The target is a thioredoxin from Lactobacillaceae: MKGGVHMAVLEVTDQNFADETGTGLTVTNFHATWCGSCQMMTPIISKLAEEMNGTVKFANMDMDQNPYVARYYGIKSLPTMLVRRDGKVVKIIVGVRSVSRLRAEIKQLE

The starting design is a helical minibinder of 70 residues: SEEERVAEQALFGLARGIPDAEVERRLREHPAAVERALERVDHVDRVGIRDRGLQEAARRLARILRELRR

In silico complex, binder last:
């Protein structure tokens, strides 16, 4: 058995989104299985979640399985990162971002 | 804030099937969340969200909030 547990980015749902992402600076990456470019974001989100552990909370959210949050915030294209501070939207980042680009955008919001 | 969390949970919980009475009870326990909840109902109306579940949840939440204010 491999000890391959790395810091896992939580997959949130309509049910727990408010509780899991309502405090502090959070980044929710919206995705869907039909979205090919969303696969590019998975390792990027995981890397930043590791780098910023303790200061920024990252989450993933499948918008097909969890339609209400995405529709409430008007998420229309994927991938999209919704950035909130204490539950208030501070930025919506639409489209794929490199690690360095996403890091810079989030750092400006710290 | 706890107020934002409670207000979000009220709207999304109703959309997911939490009973109206439970949402009302939670809002009575967190009266500071009432204004945040009103803002979320208004958001659904203002941006023209067409999702039937969210629209129904917003209407139910608006009714609950009116009854709390009596």
């Amino acid at each position: 058995m491999k000890g391959g547990v790395h810091m896992a980015v939580l997959e949130v749902t309509d049910q727990n989104f408010a509780d899991e992402t309502g405090t502090g600076l959070t980044v929710t990456n919206f995705h869907a299985t039909w979205c090919g470019s969303c696969q590019m974001m998975t390792p990027i989100i995981s890397k930043l979640a590791e780098e910023m552990n303790g200061t920024v909370k990252f989450a993933n959210m499948d918008m097909d399985q969890n339609p209400y949050v995405a529709r409430y915030y008007g998420i229309k294209s994927l991938p999209t990162m919704l950035v909130r501070r204490d539950g208030k939207v501070v930025k919506i980042i639409v489209g794929v971002r490199s690690v360095s680009r996403l890091r810079a955008e989030i750092k400006q919001l710290e | 804030s706890e107020e934002e969390r409670v207000a979000e949970q009220a709207l999304f919980g109703l959309a997911r099937g939490i009973p109206d009475a439970e949402v009302e009870r939670r809002l009575r326990e967190h009266p500071a969340a009432v204004e945040r909840a009103l803002e979320r109902v208004d958001h659904v109306d203002r941006v023209g969200i067409r999702d039937r579940g969210l629209q129904e949840a917003a209407r139910r939440l608006a009714r609950i909030l009116r009854e709390l204010r009596r």

The site centers on a target helix bearing Tyr68, Val69, Arg71, Tyr72 and Tyr73, with Asp14, Ala18, Asp19 and Arg84 nearby. The binder meets it with helices 1, 3 and 4 and the loop between the latter two. All structures and effects here are computed predictions, judged at the interface, and none is measured. Each trial modifies the best design so far, called the baseline, and is compared with it.

Trial 1 swaps isoleucine 18 to valine, and predicted binding is improved. In a binder loop, Ile18 only grazes target Gln15, and the shorter valine has no lasting contact. Elsewhere, the backbone of binder Ala15 gains a hydrogen bond to target Tyr68, while binder Arg16 loses its salt bridge to target Asp14. The benefit may come from this rearrangement. Val18 joins the baseline.

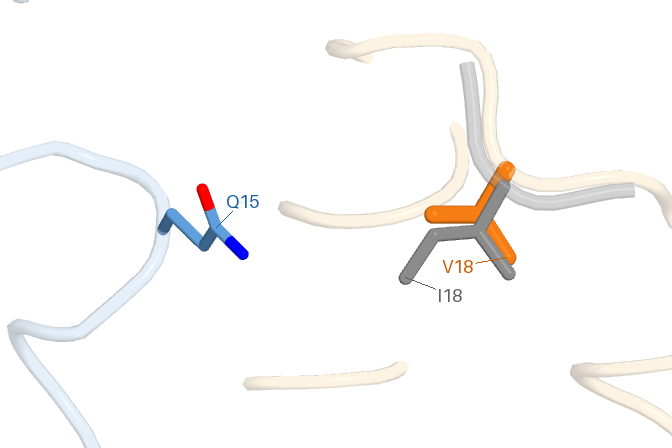
Isoleucine 18 to valine beside Gln15, with the old side chain gray, the new one orange and target residues blue. Each close-up shows one of several predicted models, with close polar atoms joined by dashes; the text goes by what most predictions agree on, which may be fewer bonds.

Trial 2 swaps glutamate 8 to valine and underperforms badly in silico. From helix 1, Glu8 rests against target Phe17 and Ala18, hydrogen-bonds to Tyr73 and forms a salt bridge with Arg84. The variant cannot be placed reliably on the target, plausibly because a short, nonpolar valine supplies neither polar interaction. Glu8 stays.

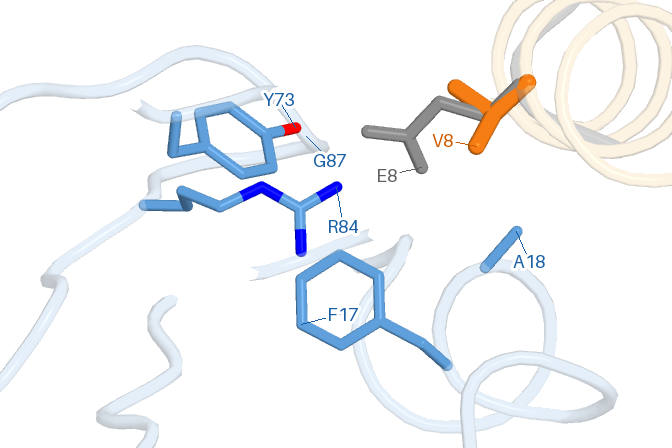
Glutamate 8 to valine, with target Phe17, Ala18, Tyr73, Arg84 and Gly87.

Trial 3 swaps isoleucine 49 to valine, leaving predicted binding essentially unchanged. Ile49, in the loop after helix 3, lies against target Tyr72, whereas valine only brushes Arg71 and Tyr72. The extra carbon seems to contribute little, and the baseline keeps isoleucine.

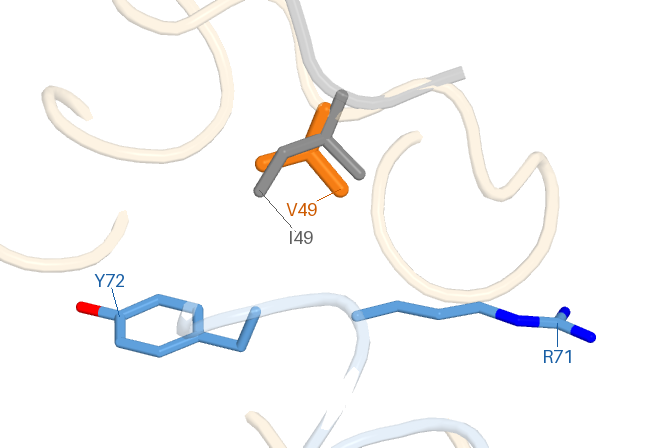
Isoleucine 49 to valine, with target Arg71 and Tyr72.

Trial 4 swaps glutamine 9 to tryptophan and is expected to enhance affinity greatly. On helix 1, Gln9 hydrogen-bonds to target Asp19, while the indole merely skims Gln15, Ala18 and Asp19. Its neighbors change too. Binder Phe12 now reaches target Tyr73, and binder Arg5 trades its salt bridge with Asp19 for a hydrogen bond to Thr23. Binder Arg16 regains its bridge to Asp14 but leaves Gln15, and the backbone bond from binder Ala15 to Tyr68 disappears. Tryptophan's own contacts hardly explain the gain, which may reflect better seating of the helix. Trp9 is carried forward.

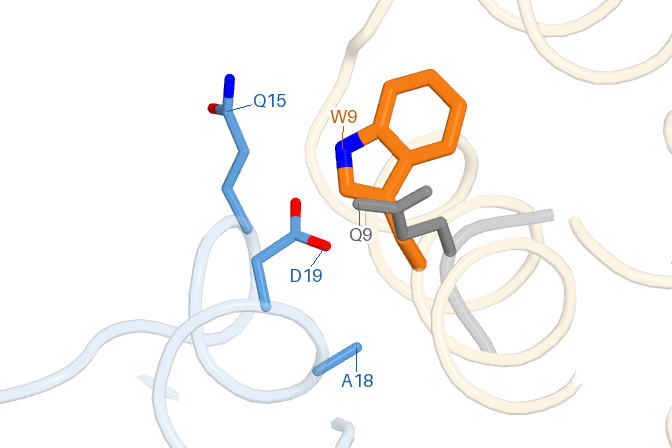
Glutamine 9 to tryptophan, with target Gln15, Ala18 and Asp19.

Trial 5 swaps phenylalanine 12 to leucine, arginine 16 to glutamine, aspartate 51 to phenylalanine and leucine 54 to valine. The variant is far less likely to bind, by the model, and has no dependable docked position. In the baseline, Phe12 nestles among target Tyr68, Val69, Tyr72 and Tyr73, and Leu54 on helix 4 covers Tyr68, Arg71 and Tyr72. Arg16 and Asp51 pair with target Asp14 and Arg71, respectively. The swaps shrink hydrophobic side chains and remove charges together, so none can be singled out. All are dropped.

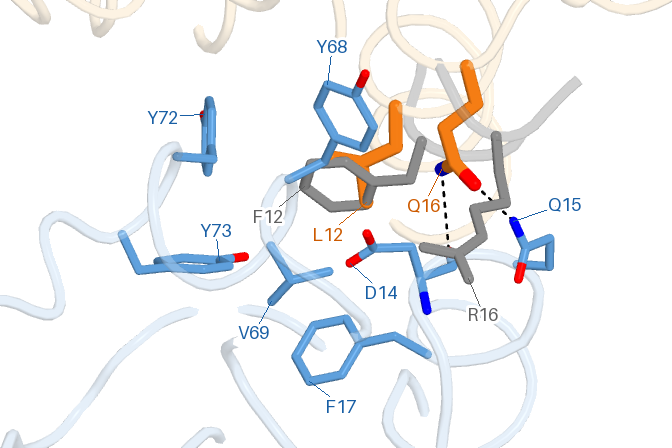
Arginine 16 to glutamine and phenylalanine 12 to leucine, with target Asp14, Gln15, Phe17, Tyr68, Val69, Tyr72 and Tyr73.

Trial 6 swaps valine 44 to tyrosine, which is predicted to destabilize the complex severely. Both residues contact target Tyr72 from helix 3. With tyrosine present, binder Arg40 gains packing against that ring and binder Ile49 loses it. The larger side chain probably crowds the cluster around Tyr72. Valine is retained.

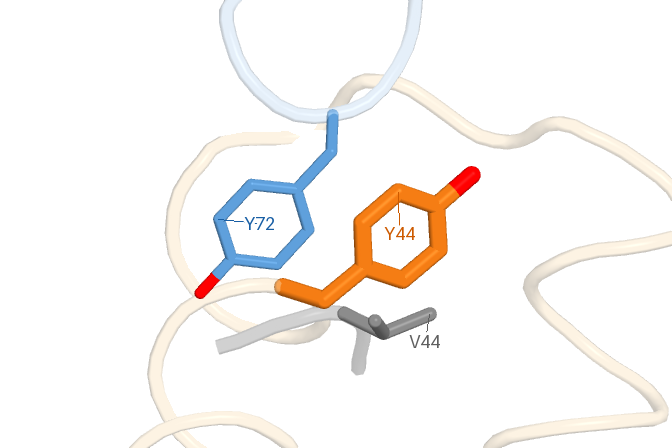
Valine 44 to tyrosine, with target Tyr72.

Trial 7 swaps aspartate 20 to glutamate and outperforms the baseline in silico. Neither residue holds a contact with the target from this spot on helix 2, so the interface does not explain the result. Glutamate generally suits helices better, which might help the binder's fold. Glu20 enters the baseline.

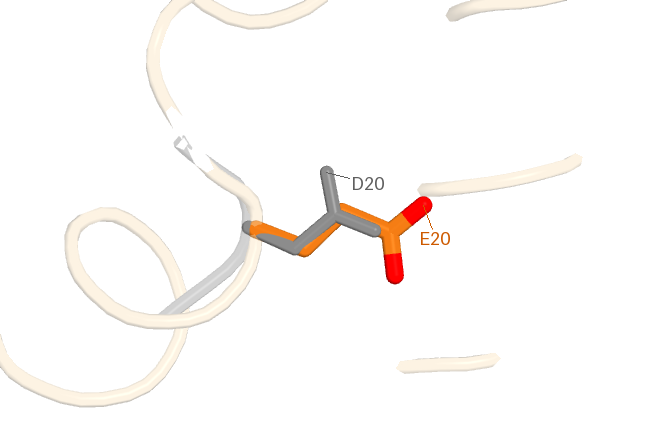
Aspartate 20 to glutamate, with no target residue close enough to draw.

Trial 8 swaps arginine 40 to glutamine, and predicted binding is sharply reduced. Arg40 reaches from helix 3 to hydrogen-bond with target Tyr72 and Tyr73 and lie against Tyr72, despite the like charge of target Arg84 nearby. Glutamine makes only glancing contact with Tyr72. Binder Phe12 also loses Tyr73, and binder Arg36 comes near the similarly positive target Lys88. Arginine's reach and hydrogen bonds appear to outweigh any repulsion, and it stays.

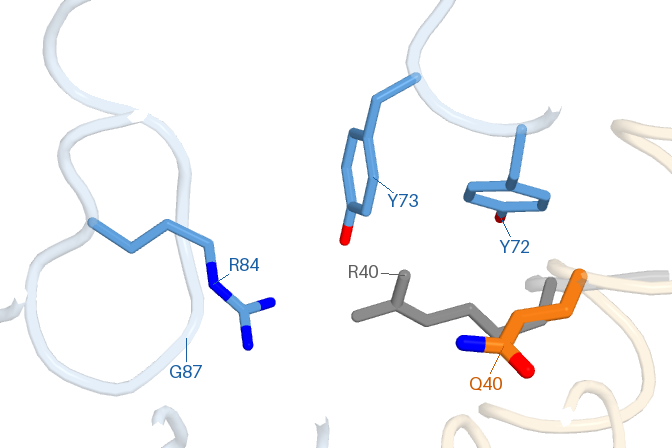
Arginine 40 to glutamine, with target Tyr72, Tyr73, Arg84 and Gly87.

Trial 9 swaps aspartate 51 to serine, with no clear effect on predicted binding. Asp51, in the loop before helix 4, sits against target Tyr68 and Arg71 and forms a salt bridge with the latter. Serine scarcely reaches either. However, binder Ile49 now meets Arg71 and the backbone of binder Arg50 hydrogen-bonds to it, which may compensate. The baseline keeps Asp51.

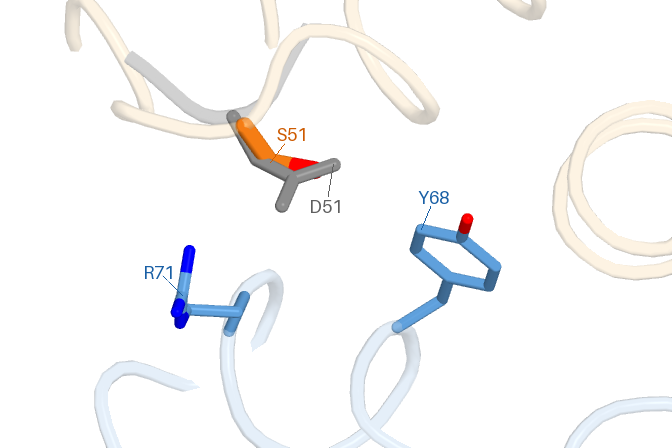
Aspartate 51 to serine, with target Tyr68 and Arg71.

Trial 10 swaps glutamate 8 to phenylalanine and is expected to reduce affinity greatly. The ring lies against target Ala18 and Tyr72 but cannot reproduce glutamate's bonds to Tyr73 and Arg84. Binder Glu4 also loses its salt bridge with target Lys88, binder Arg5 moves from Gly22 and Thr23 to Asp19, and binder His43 gains a hydrogen bond to the Tyr72 backbone. Taken with valine, this suggests that hydrophobic contact cannot replace the carboxylate. The swap is discarded.

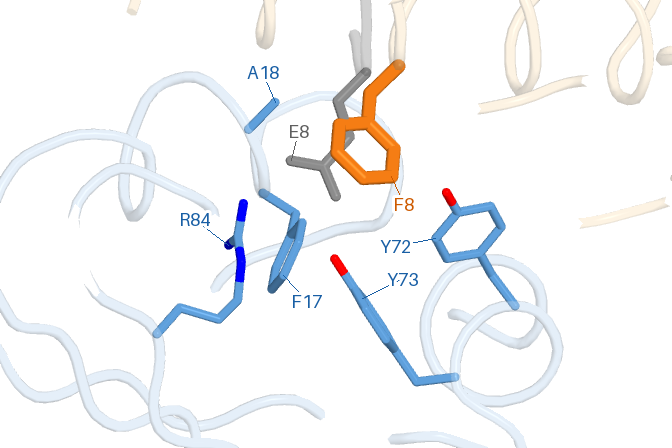
Glutamate 8 to phenylalanine, with target Phe17, Ala18, Tyr72, Tyr73 and Arg84.

Trial 11 swaps arginine 5 to phenylalanine, alanine 15 to leucine, histidine 43 to tyrosine and aspartate 51 to glutamate. It underperforms by a wide margin in silico, with no trustworthy placement on the target. In the baseline, Arg5 meets target Gly22 and Thr23, Ala15 touches Tyr68, His43 touches Tyr72, and Asp51 pairs with Arg71. Added bulk beside the tyrosines could obstruct docking, but no single swap is isolated. None is kept.

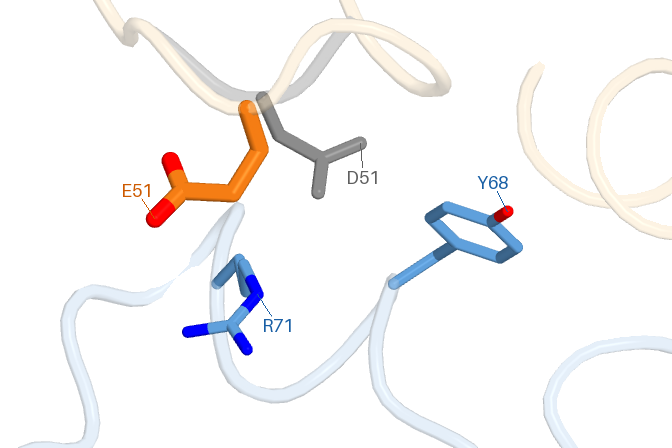
Aspartate 51 to glutamate, with the variant laid onto the baseline's pose beside target Tyr68 and Arg71.

Trial 12 swaps valine 18 to arginine, arginine 26 to glutamine, histidine 43 to tyrosine and aspartate 51 to tryptophan. Together they are predicted to destabilize the complex strongly. Val18 by now rests on target Gln15, and arginine instead hydrogen-bonds to that residue's backbone. Tyr43 keeps contact with target Tyr72 and bonds to its backbone, while Trp51 spreads over Pro67, Tyr68 and Arg71. Binder Ser1 gains a backbone bond to target Asp86, and binder Arg5 again shifts to Asp19. Against these additions, the salt bridges from binder Arg26 to Asp19 and from Asp51 to Arg71 vanish. The cause is unresolved, but new contacts evidently need not mean a better fit. The baseline stands.

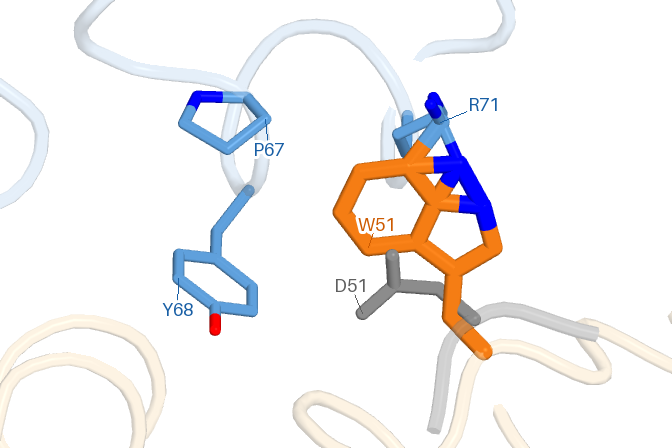
Aspartate 51 to tryptophan, with target Pro67, Tyr68 and Arg71.

Trial 13 swaps glutamate 4 to aspartate, arginine 5 to glutamine, glutamate 8 to asparagine and phenylalanine 12 to tyrosine. By the model, binding becomes much less likely, and no reliable complex emerges. These helix 1 swaps shorten the acid that pairs with target Lys88, replace the arginine bonded to Thr23, neutralize the partner of Arg84 and add a hydroxyl among the target's tyrosines. Losing Glu8 fits the earlier results, though the other swaps may contribute. The set is rejected.

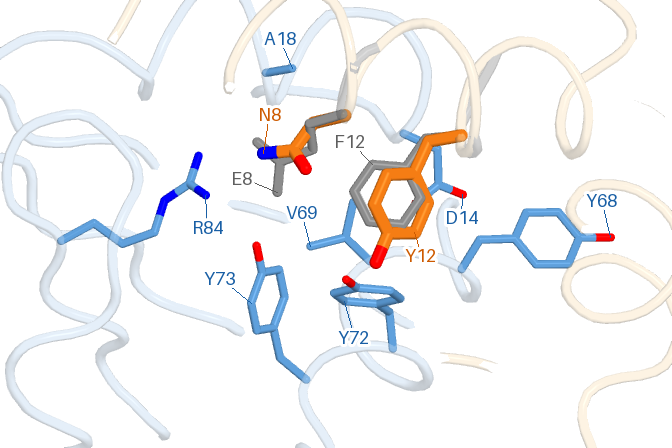
Phenylalanine 12 to tyrosine and glutamate 8 to asparagine, laid onto the baseline's pose with target Asp14, Ala18, Tyr68, Val69, Tyr72, Tyr73 and Arg84.

Trial 14 swaps valine 44 to threonine, and predicted binding is reduced. Threonine has nearly the same shape, but a hydroxyl replaces a methyl, and the packing against target Tyr72 fades to a light touch. Alongside the tyrosine result, this points to a position that needs a compact, nonpolar side chain. Val44 remains.

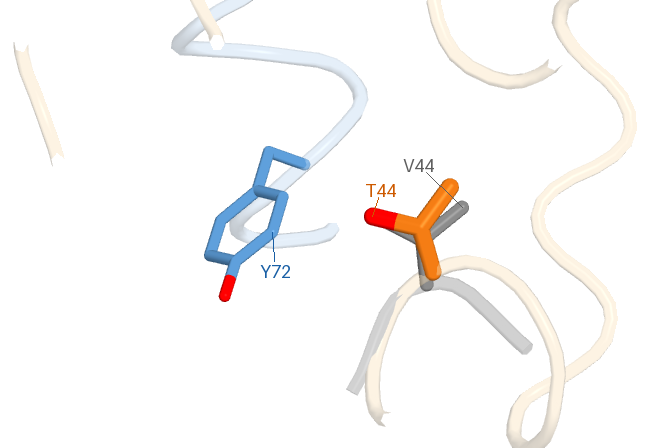
Valine 44 to threonine, with target Tyr72.

Trial 15 swaps arginine 16 to alanine, arginine 50 to aspartate, arginine 52 to proline and glutamate 67 to arginine. The combination is expected to enhance affinity. Arg16 lies against target Asp14 and Tyr68, with a salt bridge to Asp14 and a hydrogen bond to the Gln65 backbone, whereas alanine only grazes Asp14, Gln15 and Tyr68. Loop position 50 and helix 4 positions 52 and 67 have no persistent target contact before or after. The contacts do not explain the gain. Proline near the start of a helix might steady the fold, but credit cannot be assigned. All four swaps are carried forward.

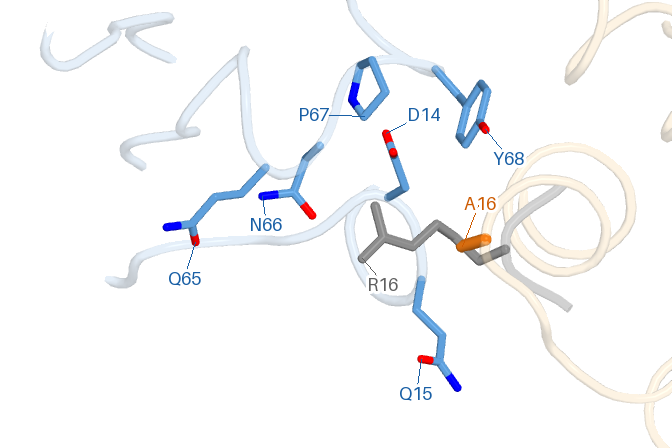
Arginine 16 to alanine, with target Asp14, Gln15, Gln65, Asn66, Pro67 and Tyr68.

Trial 16 swaps histidine 30 to asparagine and performs on a par with the baseline in silico. This loop position does not engage the target with either polar side chain, consistent with the neutral result. His30 stays.

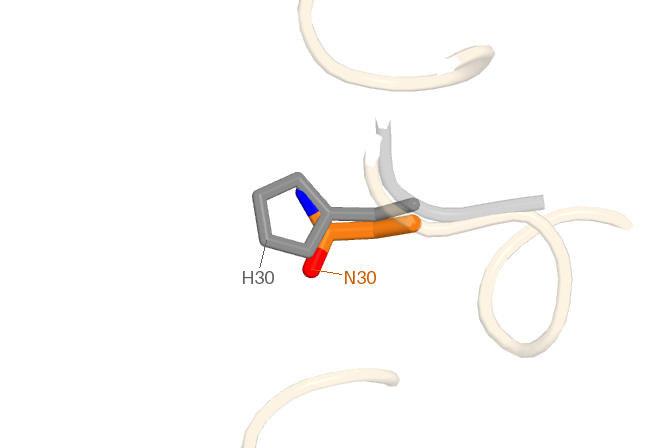
Histidine 30 to asparagine, with no target residue within drawing range.

Trial 17 swaps phenylalanine 12 to arginine, and predicted binding falls steeply. Phe12 occupies a hydrophobic patch formed by target Phe17, Tyr68, Val69, Tyr72 and Tyr73. With arginine, the model finds no convincing arrangement of the complex. A flexible, charged side chain is probably a poor substitute for a flat ring in these surroundings. Phenylalanine is kept.

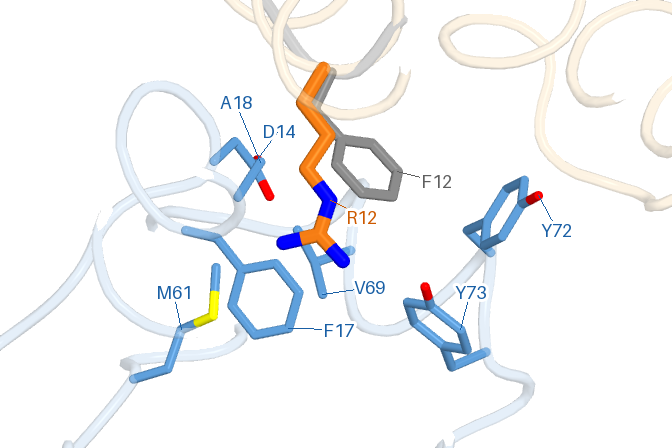
Phenylalanine 12 to arginine, laid onto the baseline's pose with target Asp14, Phe17, Ala18, Met61, Val69, Tyr72 and Tyr73.

Trial 18 swaps valine 34 to leucine, and expected affinity holds level. The position is on helix 3 but makes no sustained contact with the target in either form, and the extra bulk seems tolerated. The baseline is unaltered.

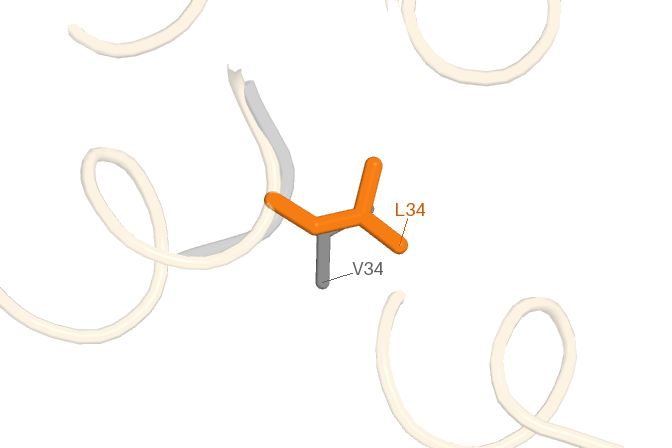
Valine 34 to leucine, with no target residue near enough to show.

Trial 19 swaps arginine 5 to glycine, and the design is about as likely to bind, by the model. Arg5 rests on target Gly22 and hydrogen-bonds to Thr23, while glycine just brushes Ala18. These contacts near the start of helix 1 therefore appear dispensable. The swap is not adopted.

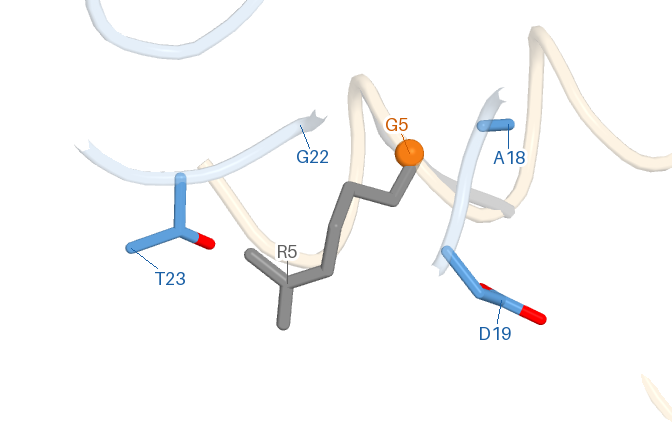
Arginine 5 to glycine, with target Ala18, Asp19, Gly22 and Thr23.

The best design overall comes from trial 15. It carries Trp9, Ala16, Val18, Glu20, Asp50, Pro52 and Arg67, has a confidently modelled interface, and far outperforms the start in silico. Its sequence is: SEEERVAEWALFGLAAGVPEAEVERRLREHPAAVERALERVDHVDRVGIDDPGLQEAARRLARILRRLRR

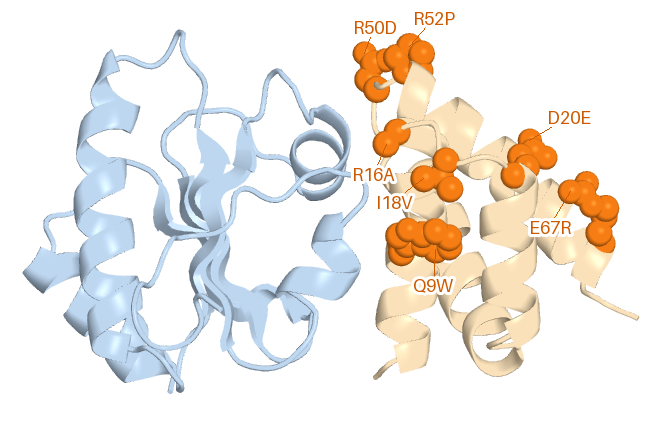
The whole final complex, with the target pale blue, the binder pale orange and side chains that differ from the start as orange spheres.

The predictions favor a binder built around the target's tyrosines. Binder position 12 is best served by phenylalanine, set against target Phe17, Tyr68, Val69, Tyr72 and Tyr73. Position 8 favors glutamate, pairing with target Arg84 and Tyr73, and position 40 favors arginine, long enough to hydrogen-bond to Tyr72 and Tyr73. Position 44 suits a small hydrophobe such as valine against Tyr72. Binder Leu11, Ala15, His43, Ile49 and Leu54 complete the packing around the tyrosines, although among these only Ile49 is tested alone, and it tolerates valine.

At the rim, the predictions favor tryptophan at binder position 9 and valine at 18, along with glutamate at 20 away from the interface, all perhaps acting indirectly. The polar contacts of binder Arg5, Arg16 and Asp51 appear negotiable, so a salt bridge or hydrogen bond is not necessarily an anchor. The changes to avoid, by the model, are a hydrophobe at 8, a positive charge at 12, a shorter neutral side chain at 40, and added bulk or polarity at 44.